# Fitting a nanobody to a putative zinc ribbon protein

A surface that mixes greasy side chains with exposed backbone poses a chemical problem: a binder has to cover the nonpolar parts without burying polar groups that lack a partner. This site, on a putative zinc ribbon domain-containing protein from Bacteria candidate phyla, was such a surface, with methionines and phenylalanines set among glycines and polar residues.

Target: MTQCIACSMPMVNKEDFGCGNEKALTCIHCTKADGTVKSCEEIFEGGVRFFMSATSASRLEAEKLTRKNMKSLSHWQDKKCSCLDGEVATDKEFGEAMGRL

Starting nanobody: QVQLVESGGGMVQPGGSLRLSCAASGFKFSAYWMHWVRRAPGKGPEWVSTIQGYNGNAYYADSVKGRFTISRDNAKNTLYLQMNSLKPEDTALYYCAKIDWSFGGGTARKEYWGQGTQVTVSS

Co-folded model of the target and the binder:
Amino acid sequence: MTQCIACSMPMVNKEDFGCGNEKALTCIHCTKADGTVKSCEEIFEGGVRFFMSATSASRLEAEKLTRKNMKSLSHWQDKKCSCLDGEVATDKEFGEAMGRL
Amino acid sequence: QVQLVESGGGMVQPGGSLRLSCAASGFKFSAYWMHWVRRAPGKGPEWVSTIQGYNGNAYYADSVKGRFTISRDNAKNTLYLQMNSLKPEDTALYYCAKIDWSFGGGTARKEYWGQGTQVTVSS
Repeated sequence: MTQCIACSMPMVNKEDFGCGNEKALTCIHCTKADGTVKSCEEIFEGGVRFFMSATSASRLEAEKLTRKNMKSLSHWQDKKCSCLDGEVATDKEFGEAMGRL
Repeated sequence: QVQLVESGGGMVQPGGSLRLSCAASGFKFSAYWMHWVRRAPGKGPEWVSTIQGYNGNAYYADSVKGRFTISRDNAKNTLYLQMNSLKPEDTALYYCAKIDWSFGGGTARKEYWGQGTQVTVSS
């Protein structure tokens, strides 16, 4: 049972892991070609695109949802990332968005 | 093949309680977020609650917060919804769903509804 430390994506099959490496802590989408973790900015934009596409959220809504997810992960809690400094979705907003998936 | 089978519905009076179960198979249950959705007569689907896979964090619609509790038993591949203080407006067909998501992978997959379990709250 493994989740990506950077975005929470479930990593079940080998192809879910960064570079197909089942020992990786990050998923295929959060890992660069050289095996290192993408920047906070890159992963934040990926999350924004995900929520806009998957839940029909506005960009502003999607940013708030992305912050809530990323800030819940310990990987980001000790890192300086200005993308995460804005408004964070409430539990209600996050739950409603998850219901639209 | 993913299967989700809901059970535990029934008829209860207002103020009563029910516990719904969702037996999951065909995927690594513990890896996935799960949620409950309900469909009242003549209405579209309404989100009820979501639970994360790893840390078990839970989220609730305002209409059920404080009355319903979502939980999971990863050893038994089973999702639960404890429903207390039931009201007539909780009458609906209740479904569980598996959530797929990916921050870089395009469209999320909204997998999958079972056949549902009917909850009827009437005096």

Binding was never measured, and all structures and effects described here came from a structure prediction model. Residues are numbered sequentially along each chain, without antibody conventions. Each step edited the parent, meaning the best nanobody up to that point.

Step 1. Gly104 to Thr and Gly105 to Leu changed two CDR3 residues that only grazed target His29. The pair was predicted to destabilize the complex. No reliable pose emerged, but the loop may have needed the backbone freedom of glycine at one or both positions.

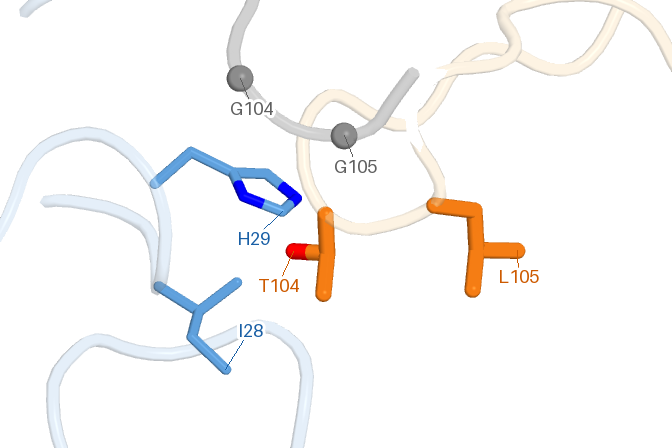
Gly104 to Thr and Gly105 to Leu on the parent's pose, with old residues gray, new ones orange, and target Ile28 and His29 blue. Here and below, any dashes link polar atoms that lie close in one sampled model; the text follows the consensus of the predictions, so the two can differ.

Step 2. In CDR1, Ala31 to Thr enlarged a residue that brushed target Met1, Pro10 and Val12. The prediction was a less stable complex. The variant could not be placed with confidence, and those faint contacts did not explain the loss.

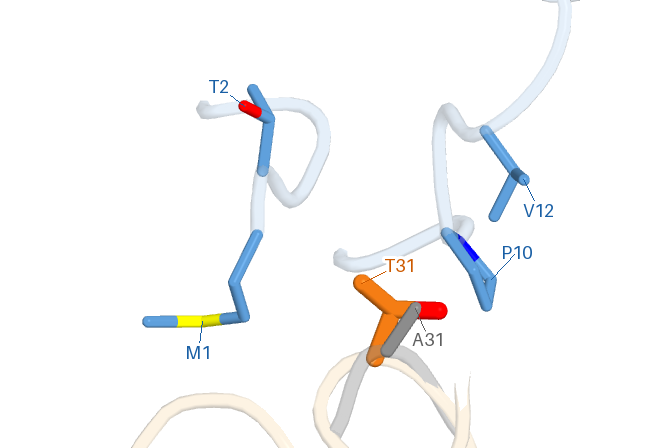
Ala31 to Thr on the parent's pose, with target Met1, Thr2, Pro10 and Val12.

Step 3. Trp33 to Tyr in CDR1 came with Gly53 to His in CDR2. The tryptophan had rested on target Phe94, while the glycine had no steady partner. Together the edits were predicted to destabilize the complex. The pose was uncertain, and either the smaller ring or the added bulk could have been responsible.

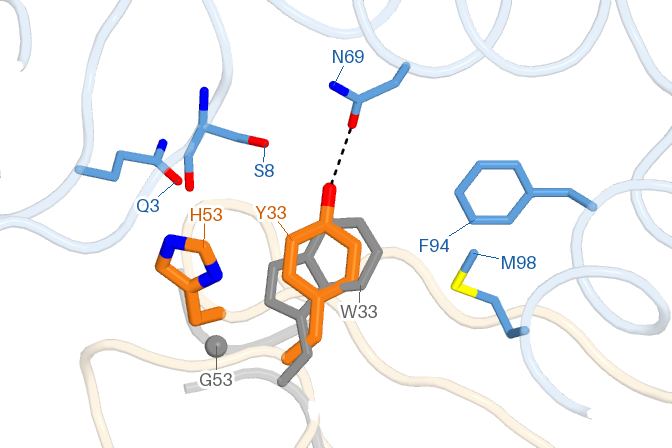
Trp33 to Tyr and Gly53 to His, with target Gln3, Ser8, Asn69 and Phe94.

Step 4. Phe103 to Arg replaced a CDR3 ring lodged among target Cys7, Gly46, Gly47, Phe50, Phe51, Thr66, Asn69 and Met70. Destabilization was predicted. No dependable pose was found, plausibly because this largely nonpolar recess could not compensate for stripping water from a charge.

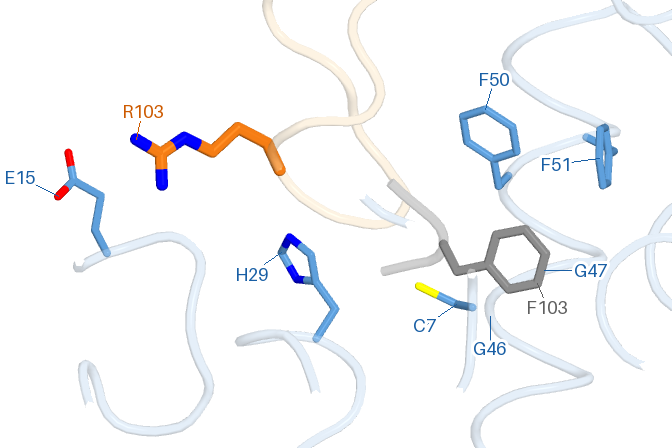
Phe103 to Arg on the parent's pose, with target Cys7, Gly46, Gly47 and Phe50.

Step 5. Trp33 to Asn and Trp101 to Tyr exchanged two indoles that shared target Phe94. The second, in CDR3, had also touched target Ser8, Phe50, Phe51 and Asn69. The modelled complex lost stability. Its geometry was unresolved, though reduced aromatic surface at either position was a reasonable suspect.

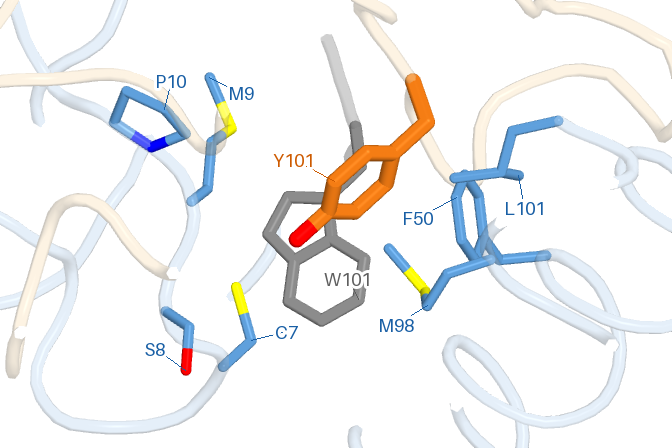
Trp101 to Tyr on the parent's pose, with target Ser8, Phe50 and Met98.

Step 6. Gly53 to Ala, Ser102 to Glu and Phe103 to Val were made together. The glycine had no lasting contact, the serine hydrogen-bonded to target His29, and the ring filled the recess by target Gly46 and Gly47. These edits were predicted to destabilize the complex. Without a trustworthy pose, an altered hydrogen bond could not be told apart from poorer packing or backbone strain.

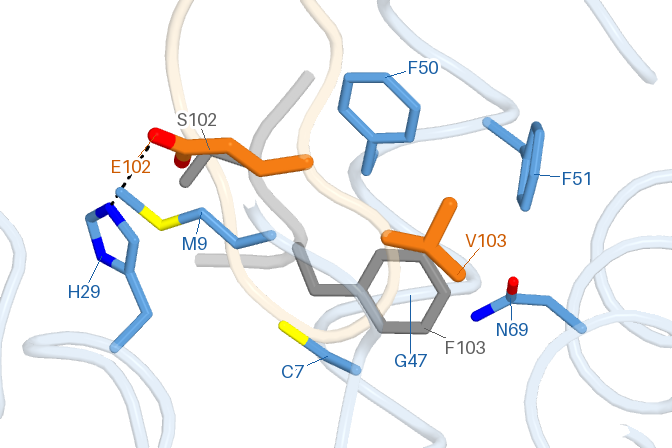
Ser102 to Glu and Phe103 to Val, with target Cys7, His29, Gly47 and Phe50.

Step 7. Tyr59 to Val removed a CDR2 ring lying against target Lys68 and Phe94, and Phe103 to Asp removed the ring in the recess. The computed effect was destabilizing. Placement was uncertain; burying a carboxylate would probably be costly, but so might losing the tyrosine.

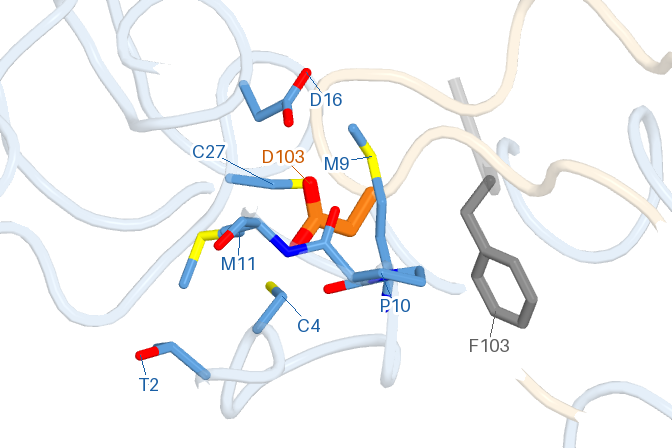
Phe103 to Asp on the parent's pose, with target Cys4, Met9, Pro10 and Cys27.

Step 8. Tyr32 to Leu, Trp101 to Thr and Ser102 to Tyr redistributed the aromatics of CDR1 and CDR3. The old tyrosine had covered target Pro10 and Val12, the tryptophan had met the target's phenylalanines, and the serine had bonded to target His29. The set was predicted to destabilize the complex. No clear pose resulted, and no single edit could be blamed.

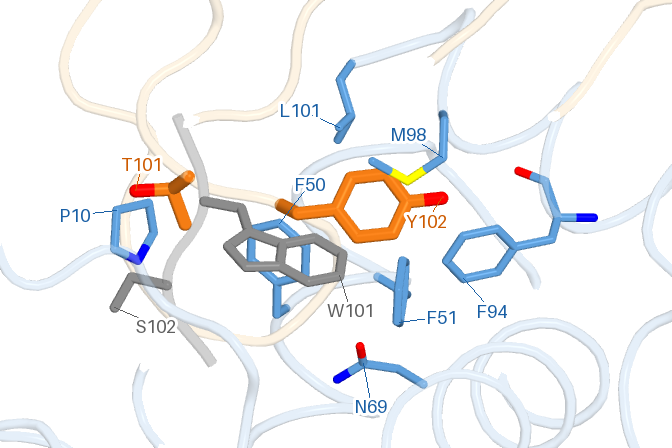
Trp101 to Thr and Ser102 to Tyr on the parent's pose, with target Phe50, Phe51 and Phe94.

Step 9. Trp101 to Tyr was tried alone, at the indole touching target Ser8, Phe50, Phe51, Asn69 and Phe94. Predicted stability fell, leaving the starting design as the parent. The pose was unreliable, but in this background the smaller ring perhaps spanned the patch less well.

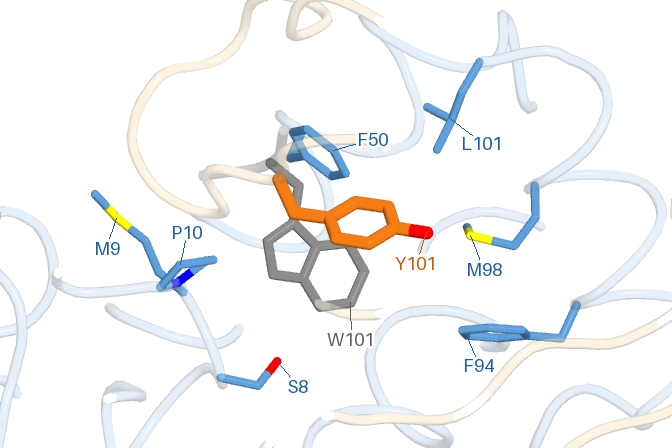
Trp101 to Tyr, with target Ser8, Phe50, Phe94 and Met98.

Step 10. Trp33 to Tyr was paired with Tyr54 to Asp. The tryptophan had leaned on target Phe94, while the CDR2 tyrosine lay against target Met1 and Gln3, its backbone bonding to the latter. The pair was predicted to stabilize the complex and was carried forward. Binder Tyr33 kept target Phe94, reached Met98 and hydrogen-bonded to Ser8 and Asn69. Binder Asp54 added hydrogen bonds to target Thr2 and the backbone of Gln3. Better polar pairing probably helped, though neither edit was isolated. Tyrosine at 33 was evidently acceptable here, which cast some suspicion on the histidine in step 3.

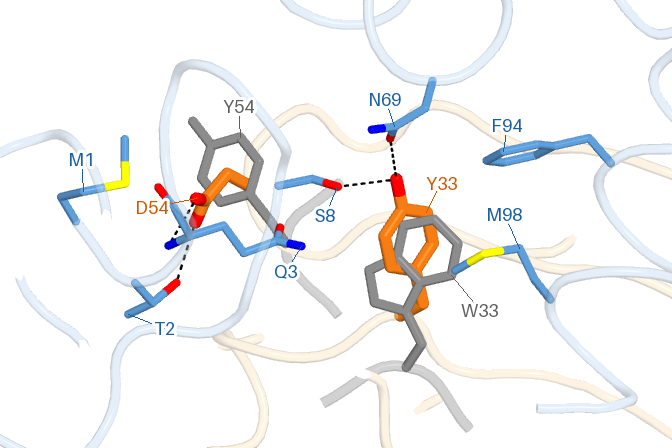
Trp33 to Tyr and Tyr54 to Asp, with target Thr2, Gln3, Ser8, Asn69 and Phe94.

Step 11. Ala31 to Val and Phe103 to Tyr enlarged two contact residues. The alanine now sat against target Thr2 and Pro10, and the ring against target Cys7, Gly46 and Gly47. The change was predicted to destabilize the complex. There was no firm pose, and crowding at either site was possible.

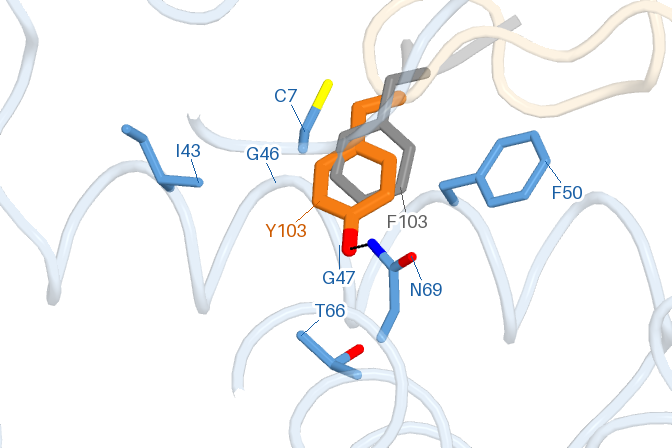
Phe103 to Tyr, with target Cys7, Ile43, Gly46 and Gly47.

Step 12. Tyr33 to Pro replaced the ring that bonded to target Ser8 and Asn69 and covered Phe94 and Met98, while Ala58 to Thr changed a CDR2 residue without a regular contact. A large destabilization was predicted. The variant had no reliable placement. Proline offers neither an aromatic face nor a hydroxyl and may have distorted CDR1, although the threonine could have contributed.

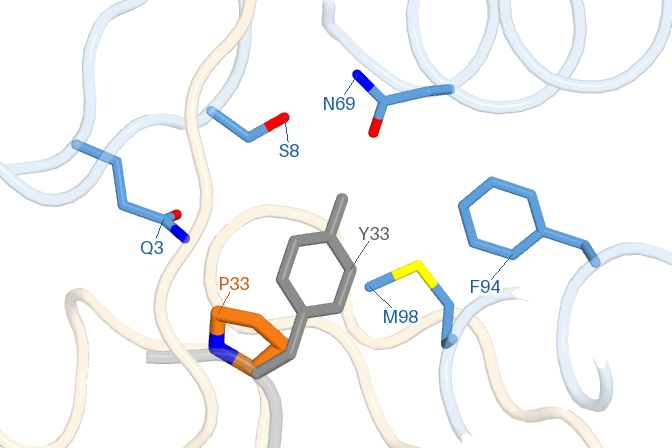
Tyr33 to Pro, with target Ser8, Asn69, Phe94 and Met98.

Step 13. Tyr33 to Met put a flexible side chain in place of the same ring, between target Ser8, Asn69, Phe94 and Met98. This was predicted to destabilize the complex. Although the pose was uncertain, the result suggested that nonpolar bulk alone could not replace a rigid ring bearing a hydroxyl.

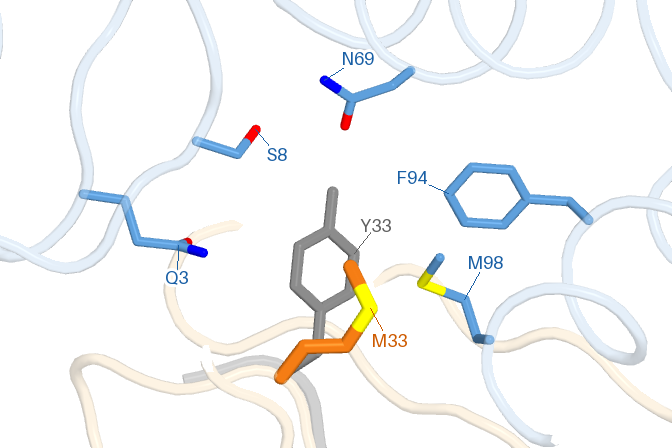
Tyr33 to Met, with target Ser8, Asn69, Phe94 and Met98.

Step 14. Phe103 to Asn substituted a small amide for the ring lying on target Cys7, Gly46 and Gly47. The edit was predicted to stabilize the complex, and the variant became the parent. Asparagine stayed against target Cys7 and Gly46 and hydrogen-bonded to the backbone of Gly47. Glycines leave a helix's backbone accessible, so a compact neutral amide could probably use polar groups that phenylalanine had merely covered, without the length and charge of arginine.

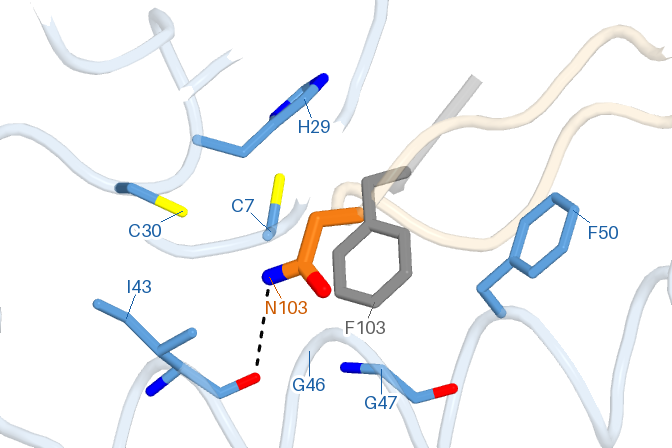
Phe103 to Asn, with target Cys7, Cys30, Ile43, Gly46 and Gly47.

Step 15. Lys28 to Thr, Gln52 to Asn and Trp101 to Tyr altered all three CDRs. The lysine had touched target Thr2 and Val12, and the glutamine had skimmed target Gln3, Ser8, Ser72 and Leu73. The tryptophan had bonded to target Ser8 and the Cys7 backbone while contacting Met9, Pro10, Phe50, Phe51 and Met98. The complex gained predicted stability, and all three edits were kept. Binder Thr28 retained target Val12, binder Asn52 remained peripheral, and binder Tyr101 met target Phe50 and Ala54. Binder Tyr33 lost its bond to target Ser8. These sparser contacts did not explain the gain. Since Trp101 to Tyr had been unfavorable alone in step 9, either its effect depended on context or the other edits outweighed it.

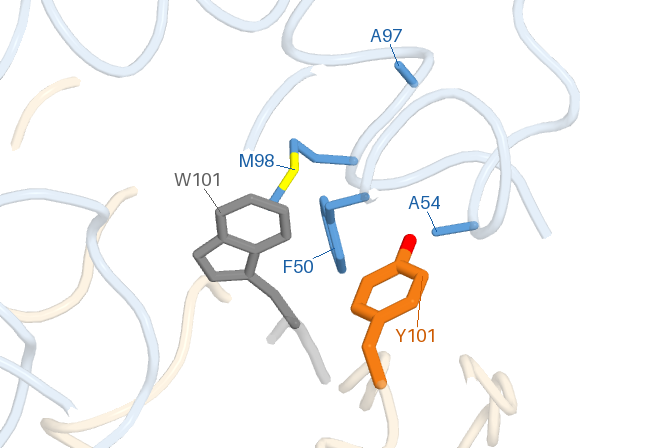
Trp101 to Tyr, with the old binder laid onto the new pose beside target Phe50, Ala54 and Met98.

Step 16. Tyr33 to Ser kept a hydroxyl but removed the ring resting on target Phe94 and Met98. It was predicted to destabilize the complex severely. No convincing pose remained. Serine was probably too short either to cover those side chains or to put its hydroxyl where tyrosine could.

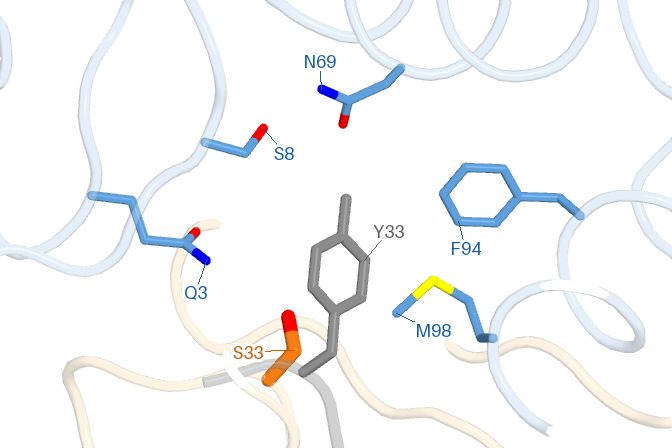
Tyr33 to Ser, with target Ser8, Asn69, Phe94 and Met98.

Step 17. Tyr32 to Phe took the hydroxyl from a ring on target Pro10, and Asn52 to Met replaced an amide in light contact with target Gln3 and Ser8. Predicted stability dropped sharply. The pose was unresolved, and the parent's modest contacts did not account for so large an effect or show which edit caused it.

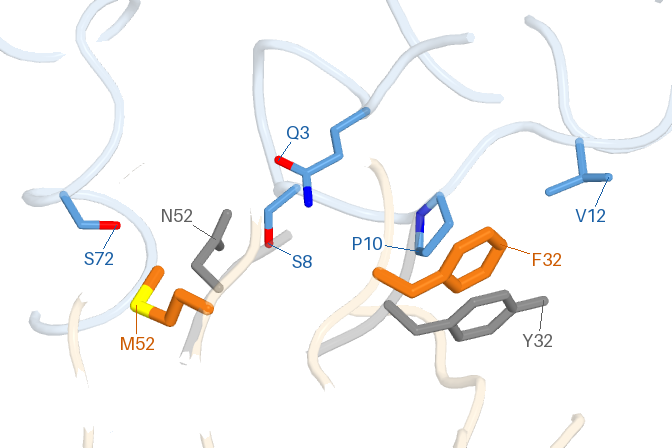
Tyr32 to Phe and Asn52 to Met, with target Gln3, Ser8 and Pro10.

Step 18. At the base of CDR3, Ile99 to Thr changed a residue touching target Gly99. This edit was predicted to stabilize the complex greatly and was carried forward. The threonine hydrogen-bonded to the backbone of target Met98 and fitted against Met98, Gly99 and Arg100. Elsewhere, the backbone of binder Ala31 gained a bond to target Thr2. Carbonyls at the end of a helix often lack partners, so threonine likely supplied one while keeping isoleucine's branched shape.

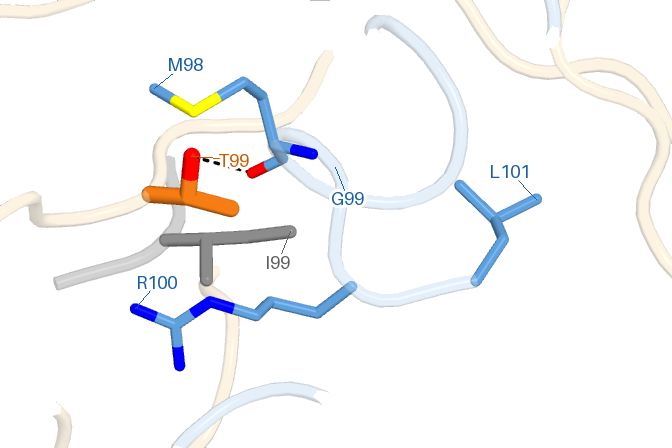
Ile99 to Thr, with target Met98, Gly99, Arg100 and Leu101.

Step 19. Asn103 to Ile replaced an amide that now bonded to the backbone of target Ile43 and Gly47 and touched Cys7, Cys30 and Gly46. The result was a strong predicted destabilization. Isoleucine contacted only target Phe50, and binder Ser30 and Ala31 lost their hydrogen bonds to target Thr2. A branched hydrocarbon cannot pair with backbone, and losing that anchor may have shifted the wider interface.

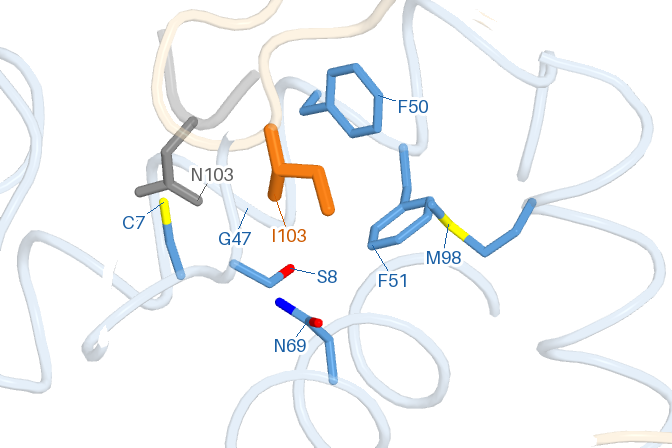
Asn103 to Ile, with target Cys7, Gly47, Phe50 and Phe51.

The best design was the one from step 18, predicted to form a far more stable complex than the starting nanobody. It carried Lys28 to Thr, Trp33 to Tyr, Gln52 to Asn, Tyr54 to Asp, Ile99 to Thr, Trp101 to Tyr and Phe103 to Asn.

Final nanobody: QVQLVESGGGMVQPGGSLRLSCAASGFTFSAYYMHWVRRAPGKGPEWVSTINGDNGNAYYADSVKGRFTISRDNAKNTLYLQMNSLKPEDTALYYCAKTDYSNGGGTARKEYWGQGTQVTVSS

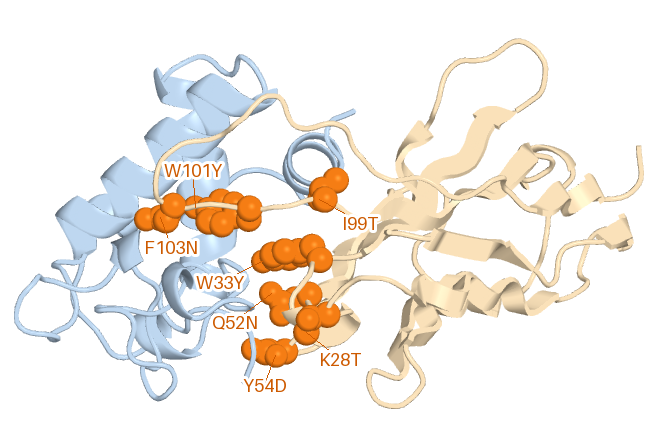
The final complex, with the target pale blue, the binder pale orange and side chains that differ from the start as orange spheres.

The predictions favored small, neutral hydrogen-bonding side chains where this target exposed helical backbone. The clearest cases, each isolated by a single edit, were binder Thr99 at target Met98 and binder Asn103 at target Ile43 and Gly47. Binder Asp54, Ser30 and Ala31 formed another polar attachment at target Thr2 and Gln3, although the aspartate was never tested alone.

Over the nonpolar patches, the predictions favored aromatic rings. Binder Tyr33 covered target Phe94 and Met98 while bonding to Asn69, and binder Tyr101 lay against target Phe50, Phe51 and nearby methionines, though tryptophan had done better there in the starting background. Binder Tyr32 and Tyr59 covered target Pro10 and Phe94, respectively. The choices to avoid were methionine or serine at binder position 33, arginine or isoleucine at 103, threonine at 31, and bulky replacements for Gly104 and Gly105 together.